# Design review: a minibinder against a cyanobacterial AIG2-like protein

The starting design is a 71-residue minibinder that rests two helices and their connecting loop against its target, a gamma-glutamylcyclotransferase AIG2-like domain-containing protein from Cyanobacteriota. However plausible, all structures and binding effects here are computed, not measured.

Target sequence: MNLIKVFVYGTLKPGEINYHRYCAGKVVEEQPAIAYGQLYHLSRGYPGMILGDSQVQGFLLTFADSAIFDSLDQLEDYDPNRRPEDNEYNREQIEVYDKAGQSLGLAWVYFMTLGKVQNFQGIYINSGCWSSDIPI

Starting binder sequence: SLSQQQKVELLAYYAKGMAIFILERGYPTQRVLFTFEHTKRLFDKQDFNEEQKALFRKEAKKVQDAIDLFQ

This is the structural model for those sequences.
């Protein structure tokens, strides 16, 4: 059995709008985690992560098999047969860590390019932690 | 915490961004569709005045029109 590990930092986090729709009932393990990159809030109300050296706070979600990519790739507008610049997000494996700094191994992450972040007036998130909590 | 005016301006700003994204991309992604649904729910939960409602509704109509264009 080949478990699939995905690092989530945005709307797929526990408590965020897409967790219930895509992750609830399918996750076999979840824990807080840190990945290295740079996190931005986009002008359309959700985040994007680019490559970088800053801490991004999120969750490591473990799924039972690769079938989860059928739905996650659709959400993220990722097609492996399309040019990367034509996808909204592209997934790559990177090392992720627990809060103590210990490696949790490789996990899939949905990245944006810097160009796409800039095209949508991305605002850098210093804390590395995105939340949809508008105080409304 | 944000004032009611700041809240509606932020929701309208997100709607404007979603409409631009759909038109530039040439189709509404699942993420944008669900984000728009959520943005409308947040709007509906607030007791905005008529001027504030008009501000959001103007931008939200653009999102809906963009979605409908690619149906």
């Amino acid at each position: 059995m080949n478990l699939i590990k995905v690092f989530v930092y945005g709307t797929l986090k526990p408590g965020e709008i897409n967790y219930h729709r895509y992750c609830a009932g399918k996750v076999v393990e979840e824990q807080p985690a840190i990945a290295y990159g740079q996190l931005y809030h986009l002008s359309r109300g959700y985040p994007g992560m680019i490559l970088g050296d800053s801490q991004v706070q999120g969750f490591l979600l473990t799924f039972a098999d690769s079938a989860i990519f059928d739905s996650l790739d659709q959400l993220e507008d990722y097609d492996p047969n399309r040019r990367p610049e034509d996808n909204e997000y592209n997934r790559e494996q990177i090392e992720v860590y627990d809060k103590a700094g210990q490696s949790l191994g490789l996990a899939w992450v949905y990245f944006m390019t810097l160009g796409k972040v800039q095209n949508f007036q991305g605002i850098y998130i210093n804390s590395g932690c995105w939340s949809s909590d508008i105080p409304i | 915490s944000l004032s009611q005016q700041q809240k509606v301006e932020l929701l309208a700003y997100y709607a404007k961004g979603m409409a631009i994204f759909i038109l530039e991309r040439g189709y509404p992604t699942q993420r944008v569709l669900f984000t728009f649904e959520h943005t409308k729910r947040l709007f509906d939960k607030q007791d905005f005045n008529e001027e504030q409602k008009a501000l959001f509704r103007k931008e939200a109509k653009k999102v809906q029109d963009a979605i409908d264009l690619f149906q």

The binder's first helix runs from the target's C-terminal tail, around I134, past its H41–Y46 loop to N119 and F120. The turn between the binder helices sits over target D77, and the second helix returns along target L75, Y46, Y22 and I17.

Each variant makes one substitution in the template, meaning the best design so far, which is initially the starting design.

## 1. T29→W

Computed against the template, T29→W is strongly negative for binding. Binder T29 lies in the connecting loop, against target D77. With tryptophan there, the binder cannot be placed confidently, so its new contacts are unknown. The large indole may simply not fit.

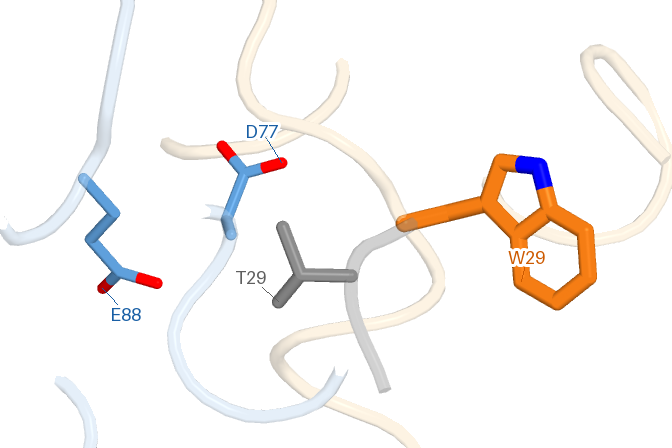
T29→W, overlaid on the template's pose near target D77 and E88, with the old side chain gray, the new one orange and target residues blue. Each close-up shows one of several predicted models, with close polar atoms joined by dashes; only those that persist from model to model count as bonds in the text.

## 2. H38→R

For H38→R, the model expects binding to fall sharply. On the second helix, arginine keeps histidine's contact with target I17 and adds a hydrogen bond to the backbone of target G45. However, binder R41 now lies close to target R21. Repulsion or the longer side chain may outweigh the new bond.

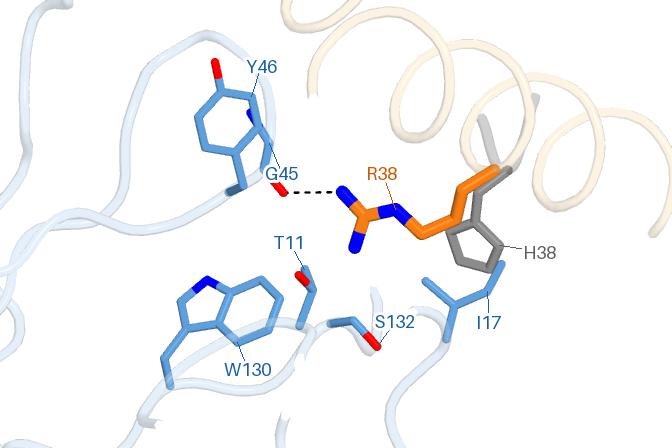
H38→R with target T11, I17, G45 and Y46.

## 3. Q30→M

Note that Q30→M is expected to weaken the complex. Binder Q30 opens the second helix and touches target Q74. Methionine also reaches target L75, while binder R31 gains contact with target Y89. The added packing does not explain the loss, though this site may prefer a polar group.

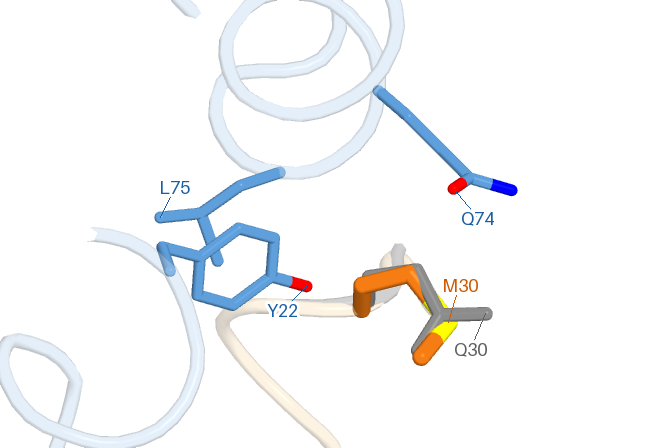
Q30→M beside target Y22, Q74 and L75.

## 4. F21→K

F21→K is predicted to be highly unfavorable for binding. From the first helix, the phenyl ring lies against target R44, E88 and F120. Lysine forms salt bridges with target D77 and E88, but gives up F120 and brings a positive charge beside R44. Among other shifts, binder M18 leaves target R44, and binder Y27 loses its hydrogen bond to D77. The new ion pairs appear to be a poor exchange for the ring.

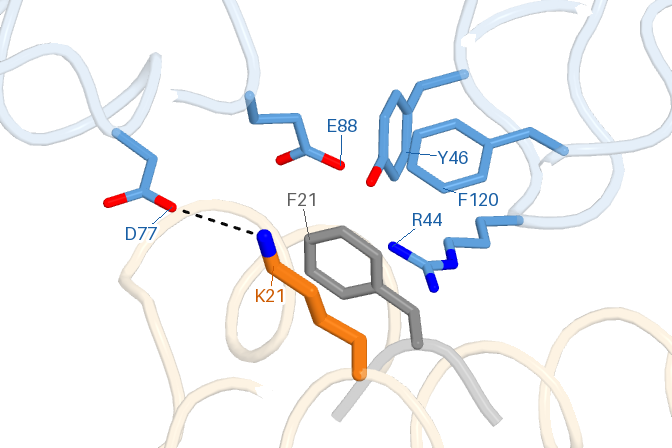
F21→K among target R44, D77, E88 and F120.

## 5. F21→V

Assuming the binder acquires F21→V, the modelled complex is much less stable. Valine still touches target R44 and F120 but no longer E88, and new hydrogen bonds elsewhere do not compensate. This suggests that hydrophobicity alone is insufficient without the ring's reach.

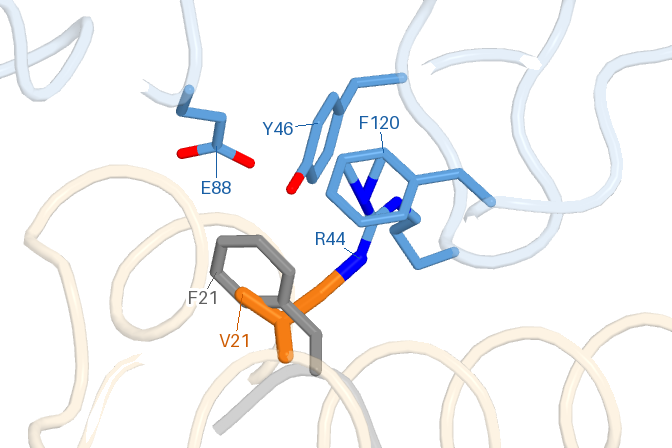
F21→V among target R44, Y46, E88 and F120.

## 6. T29→Y

Judged against the template, T29→Y confers greatly diminished predicted binding. Threonine rests on target D77, whereas the tyrosine variant has no reliable placement from which to read contacts. As with tryptophan, crowding at the turn is a reasonable inference.

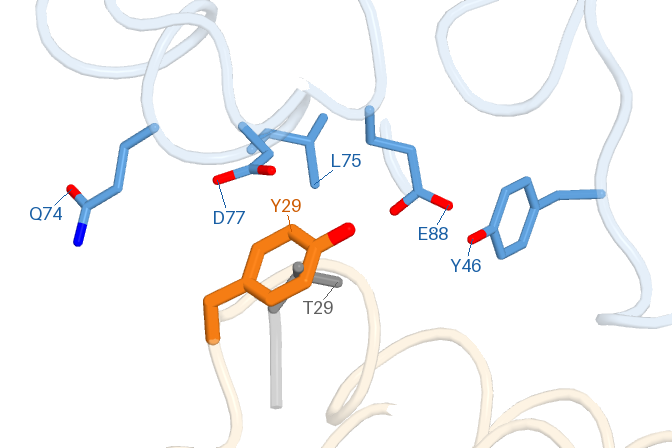
T29→Y near target Q74, L75, D77 and E88.

## 7. V32→F

The computed effect of V32→F is strongly negative for binding. Binder V32, on the second helix, sits against target Y46. The model finds no convincing arrangement with phenylalanine, perhaps because the larger side chain holds the helix away from the target.

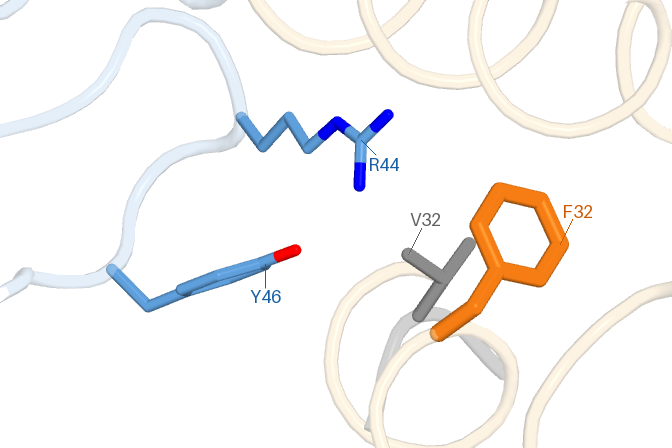
V32→F beside target R44 and Y46.

## 8. L10→S

For L10→S, the model expects binding to fall. Leucine on the first helix meets target I134, while serine only grazes the tail from I134 to I136. Binder L2 and K7 pick up contacts there, but binder Y27 loses its hydrogen bond to target R82. A small polar residue probably covers this hydrophobic patch too poorly.

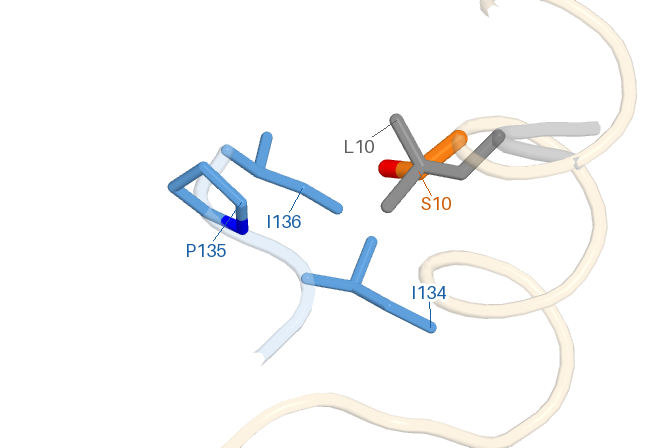
L10→S with target I134, P135 and I136.

## 9. T29→H

T29→H is expected to weaken the complex. Histidine keeps the contact with target D77, touches L75 and hydrogen-bonds to the Q74 backbone. Meanwhile, binder Y27 loses its hydrogen bonds to target D77 and R82, and binder F21 separates from target F120. This ring seems easier to accommodate than tryptophan or tyrosine, but still disturbs its neighbors.

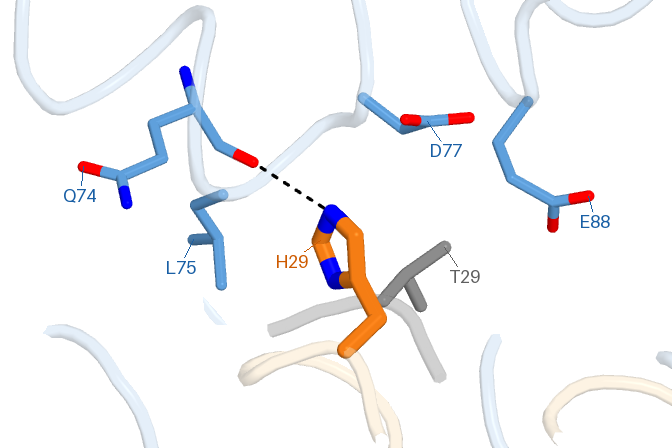
T29→H near target Q74, L75, D77 and E88.

## 10. M18→E

M18→E is computed to be very unfavorable for binding. Binder M18, on the first helix, lies against target R44. Although glutamate could in principle pair with that arginine, no trustworthy complex emerges. Methionine may supply nonpolar packing in a place where stripping water from a carboxylate costs too much.

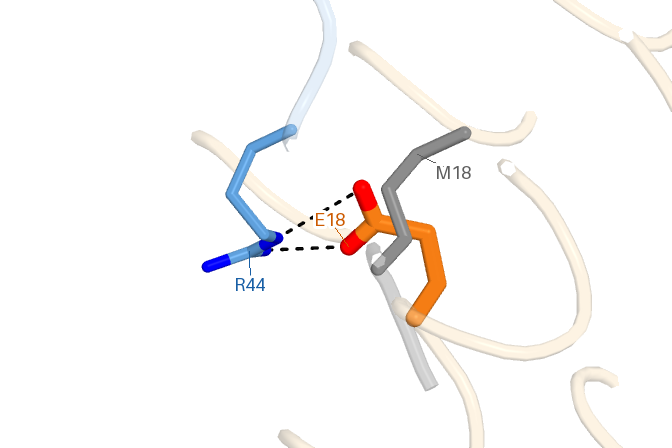
M18→E beside target R44.

## 11. F34→A

Assuming the binder acquires F34→A, the complex is predicted to be more stable. Phenylalanine on the second helix presses against target R21 and Y22, whereas alanine only brushes I17 and N18. Binder R31 also gains contact with target Y89. Removing the ring may let the helix settle more comfortably. This variant becomes the template.

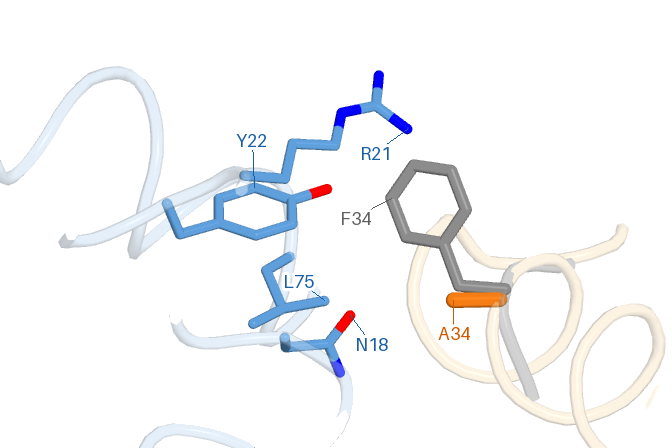
F34→A with target N18, R21, Y22 and L75.

## 12. Q30→N

Judged against the new template, Q30→N confers diminished binding in the model. With A34 in place, binder Q30 touches both target Q74 and L75. The shorter asparagine keeps only L75, and binder L11 loses contact with target I136. These small changes offer no firm explanation.

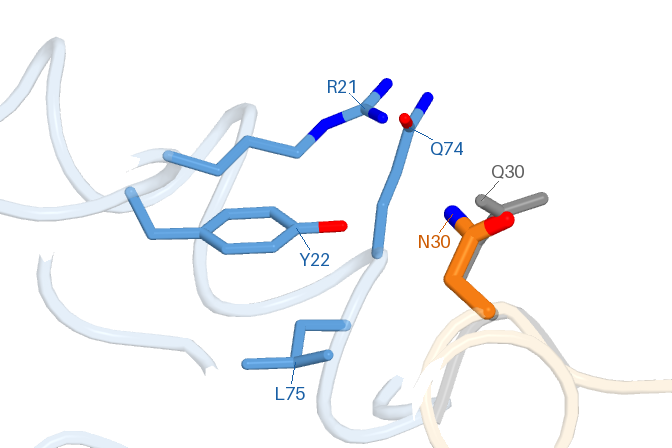
Q30→N near target R21, Y22, Q74 and L75.

## 13. F21→L

Computed against the template, F21→L is strongly negative for binding. Leucine retains target R44 but loses E88 and F120. Binder E24 also loses its hydrogen bond to target N119, and binder R25 no longer rests on E88. Together with lysine and valine, this points to a need for a broad, flat aromatic surface.

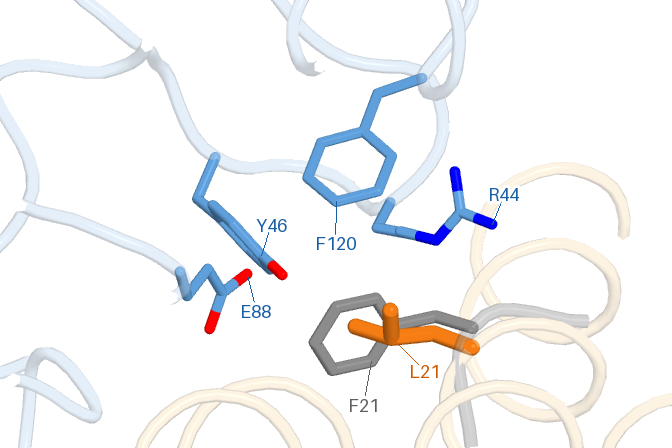
F21→L among target R44, Y46, E88 and F120.

## 14. Q30→T

For Q30→T, the model expects binding to hold about level. Like asparagine, threonine keeps target L75 and loses Q74, and binder L11 again leaves target I136. Those losses therefore cannot by themselves explain why asparagine fares worse. The template keeps Q30.

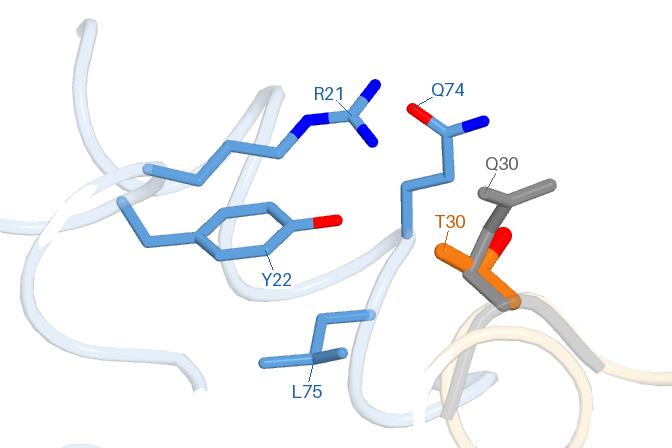
Q30→T near target R21, Y22, Q74 and L75.

## 15. I20→K

Note that I20→K is expected to strengthen the complex. Isoleucine on the first helix scarcely reaches target F120. Lysine lies against that ring and hydrogen-bonds to both the backbone and side chain of target N119. Its long hydrocarbon stem and terminal amine seem well matched to this partly aromatic, partly polar edge. K20 joins A34 in the template.

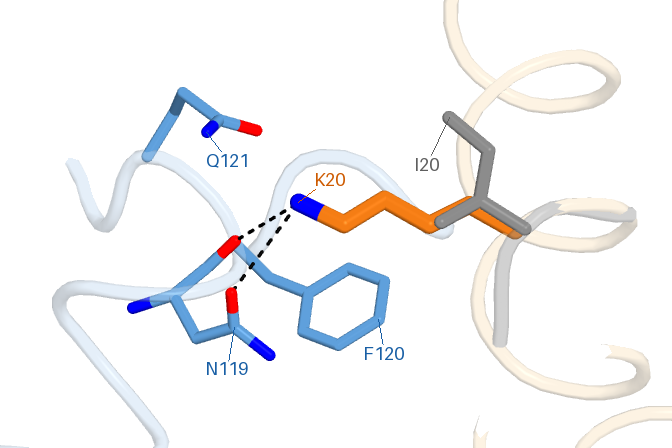
I20→K beside target N119, F120 and Q121.

## 16. Q30→H

Q30→H is predicted to be roughly neutral for binding. Histidine stays against target Q74 and adds a hydrogen bond to it, but gives up L75. The gain and loss may offset each other, and the template is unchanged.

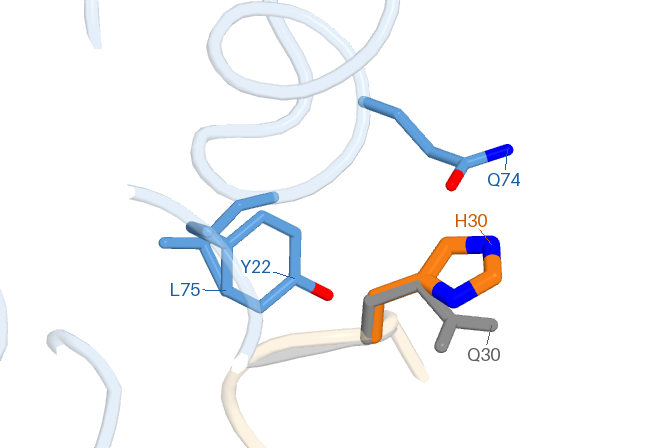
Q30→H beside target Y22, Q74 and L75.

## 17. L2→W

Assuming the binder acquires L2→W, the modelled complex is about as stable as before. Near the binder's N-terminus, either side chain rests on target P135, which binder K7 now touches too. Extra bulk appears to add little at this peripheral site, and the template keeps L2.

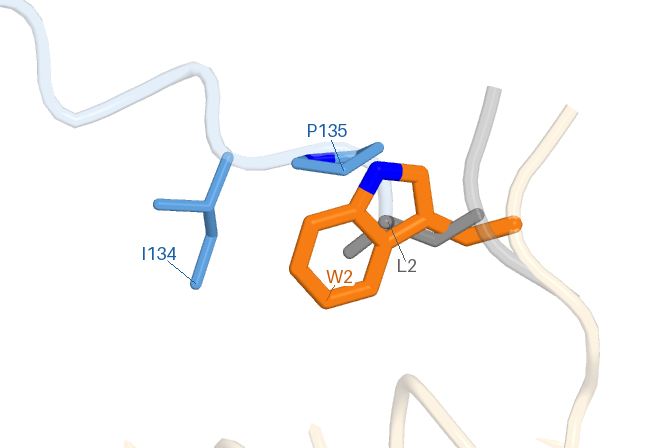
L2→W with target I134 and P135.

## The final design

The best design carries F34→A/I20→K and is predicted to bind far better than the start, with a confidently modelled interface.

Final binder sequence: SLSQQQKVELLAYYAKGMAKFILERGYPTQRVLATFEHTKRLFDKQDFNEEQKALFRKEAKKVQDAIDLFQ

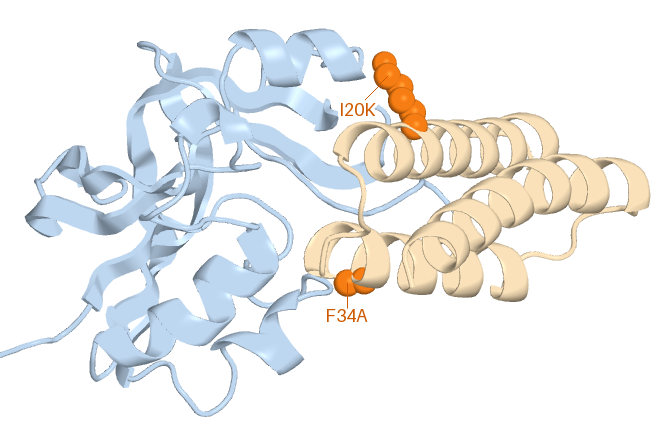
The final complex, with the target pale blue, the binder pale orange and the side chains from F34→A/I20→K as orange spheres.

## What this target wants from a binder

The predictions favor nonpolar packing around target R44 and Y46, supplied by an aromatic F21, an uncharged M18 and a compact V32. They also favor a hydrophobic L10 against target I134, a long hydrogen-bond donor at binder position 20 to reach target N119, and a small side chain at position 34.

Several untested binder residues also carry the modelled interface. Y14 hydrogen-bonds to target H41, and Y27 to target D77 and R82, while R25 and R31 form salt bridges with target D77 and E76, respectively.

There is some freedom at binder position 2, which accepts tryptophan, and at position 30, which accepts threonine or histidine but fares worse with methionine or asparagine. The predictions disfavor rings at binder positions 29 and 32, glutamate at 18, arginine at 38, and trading the F21 ring for an aliphatic or charged side chain, even one that makes new salt bridges.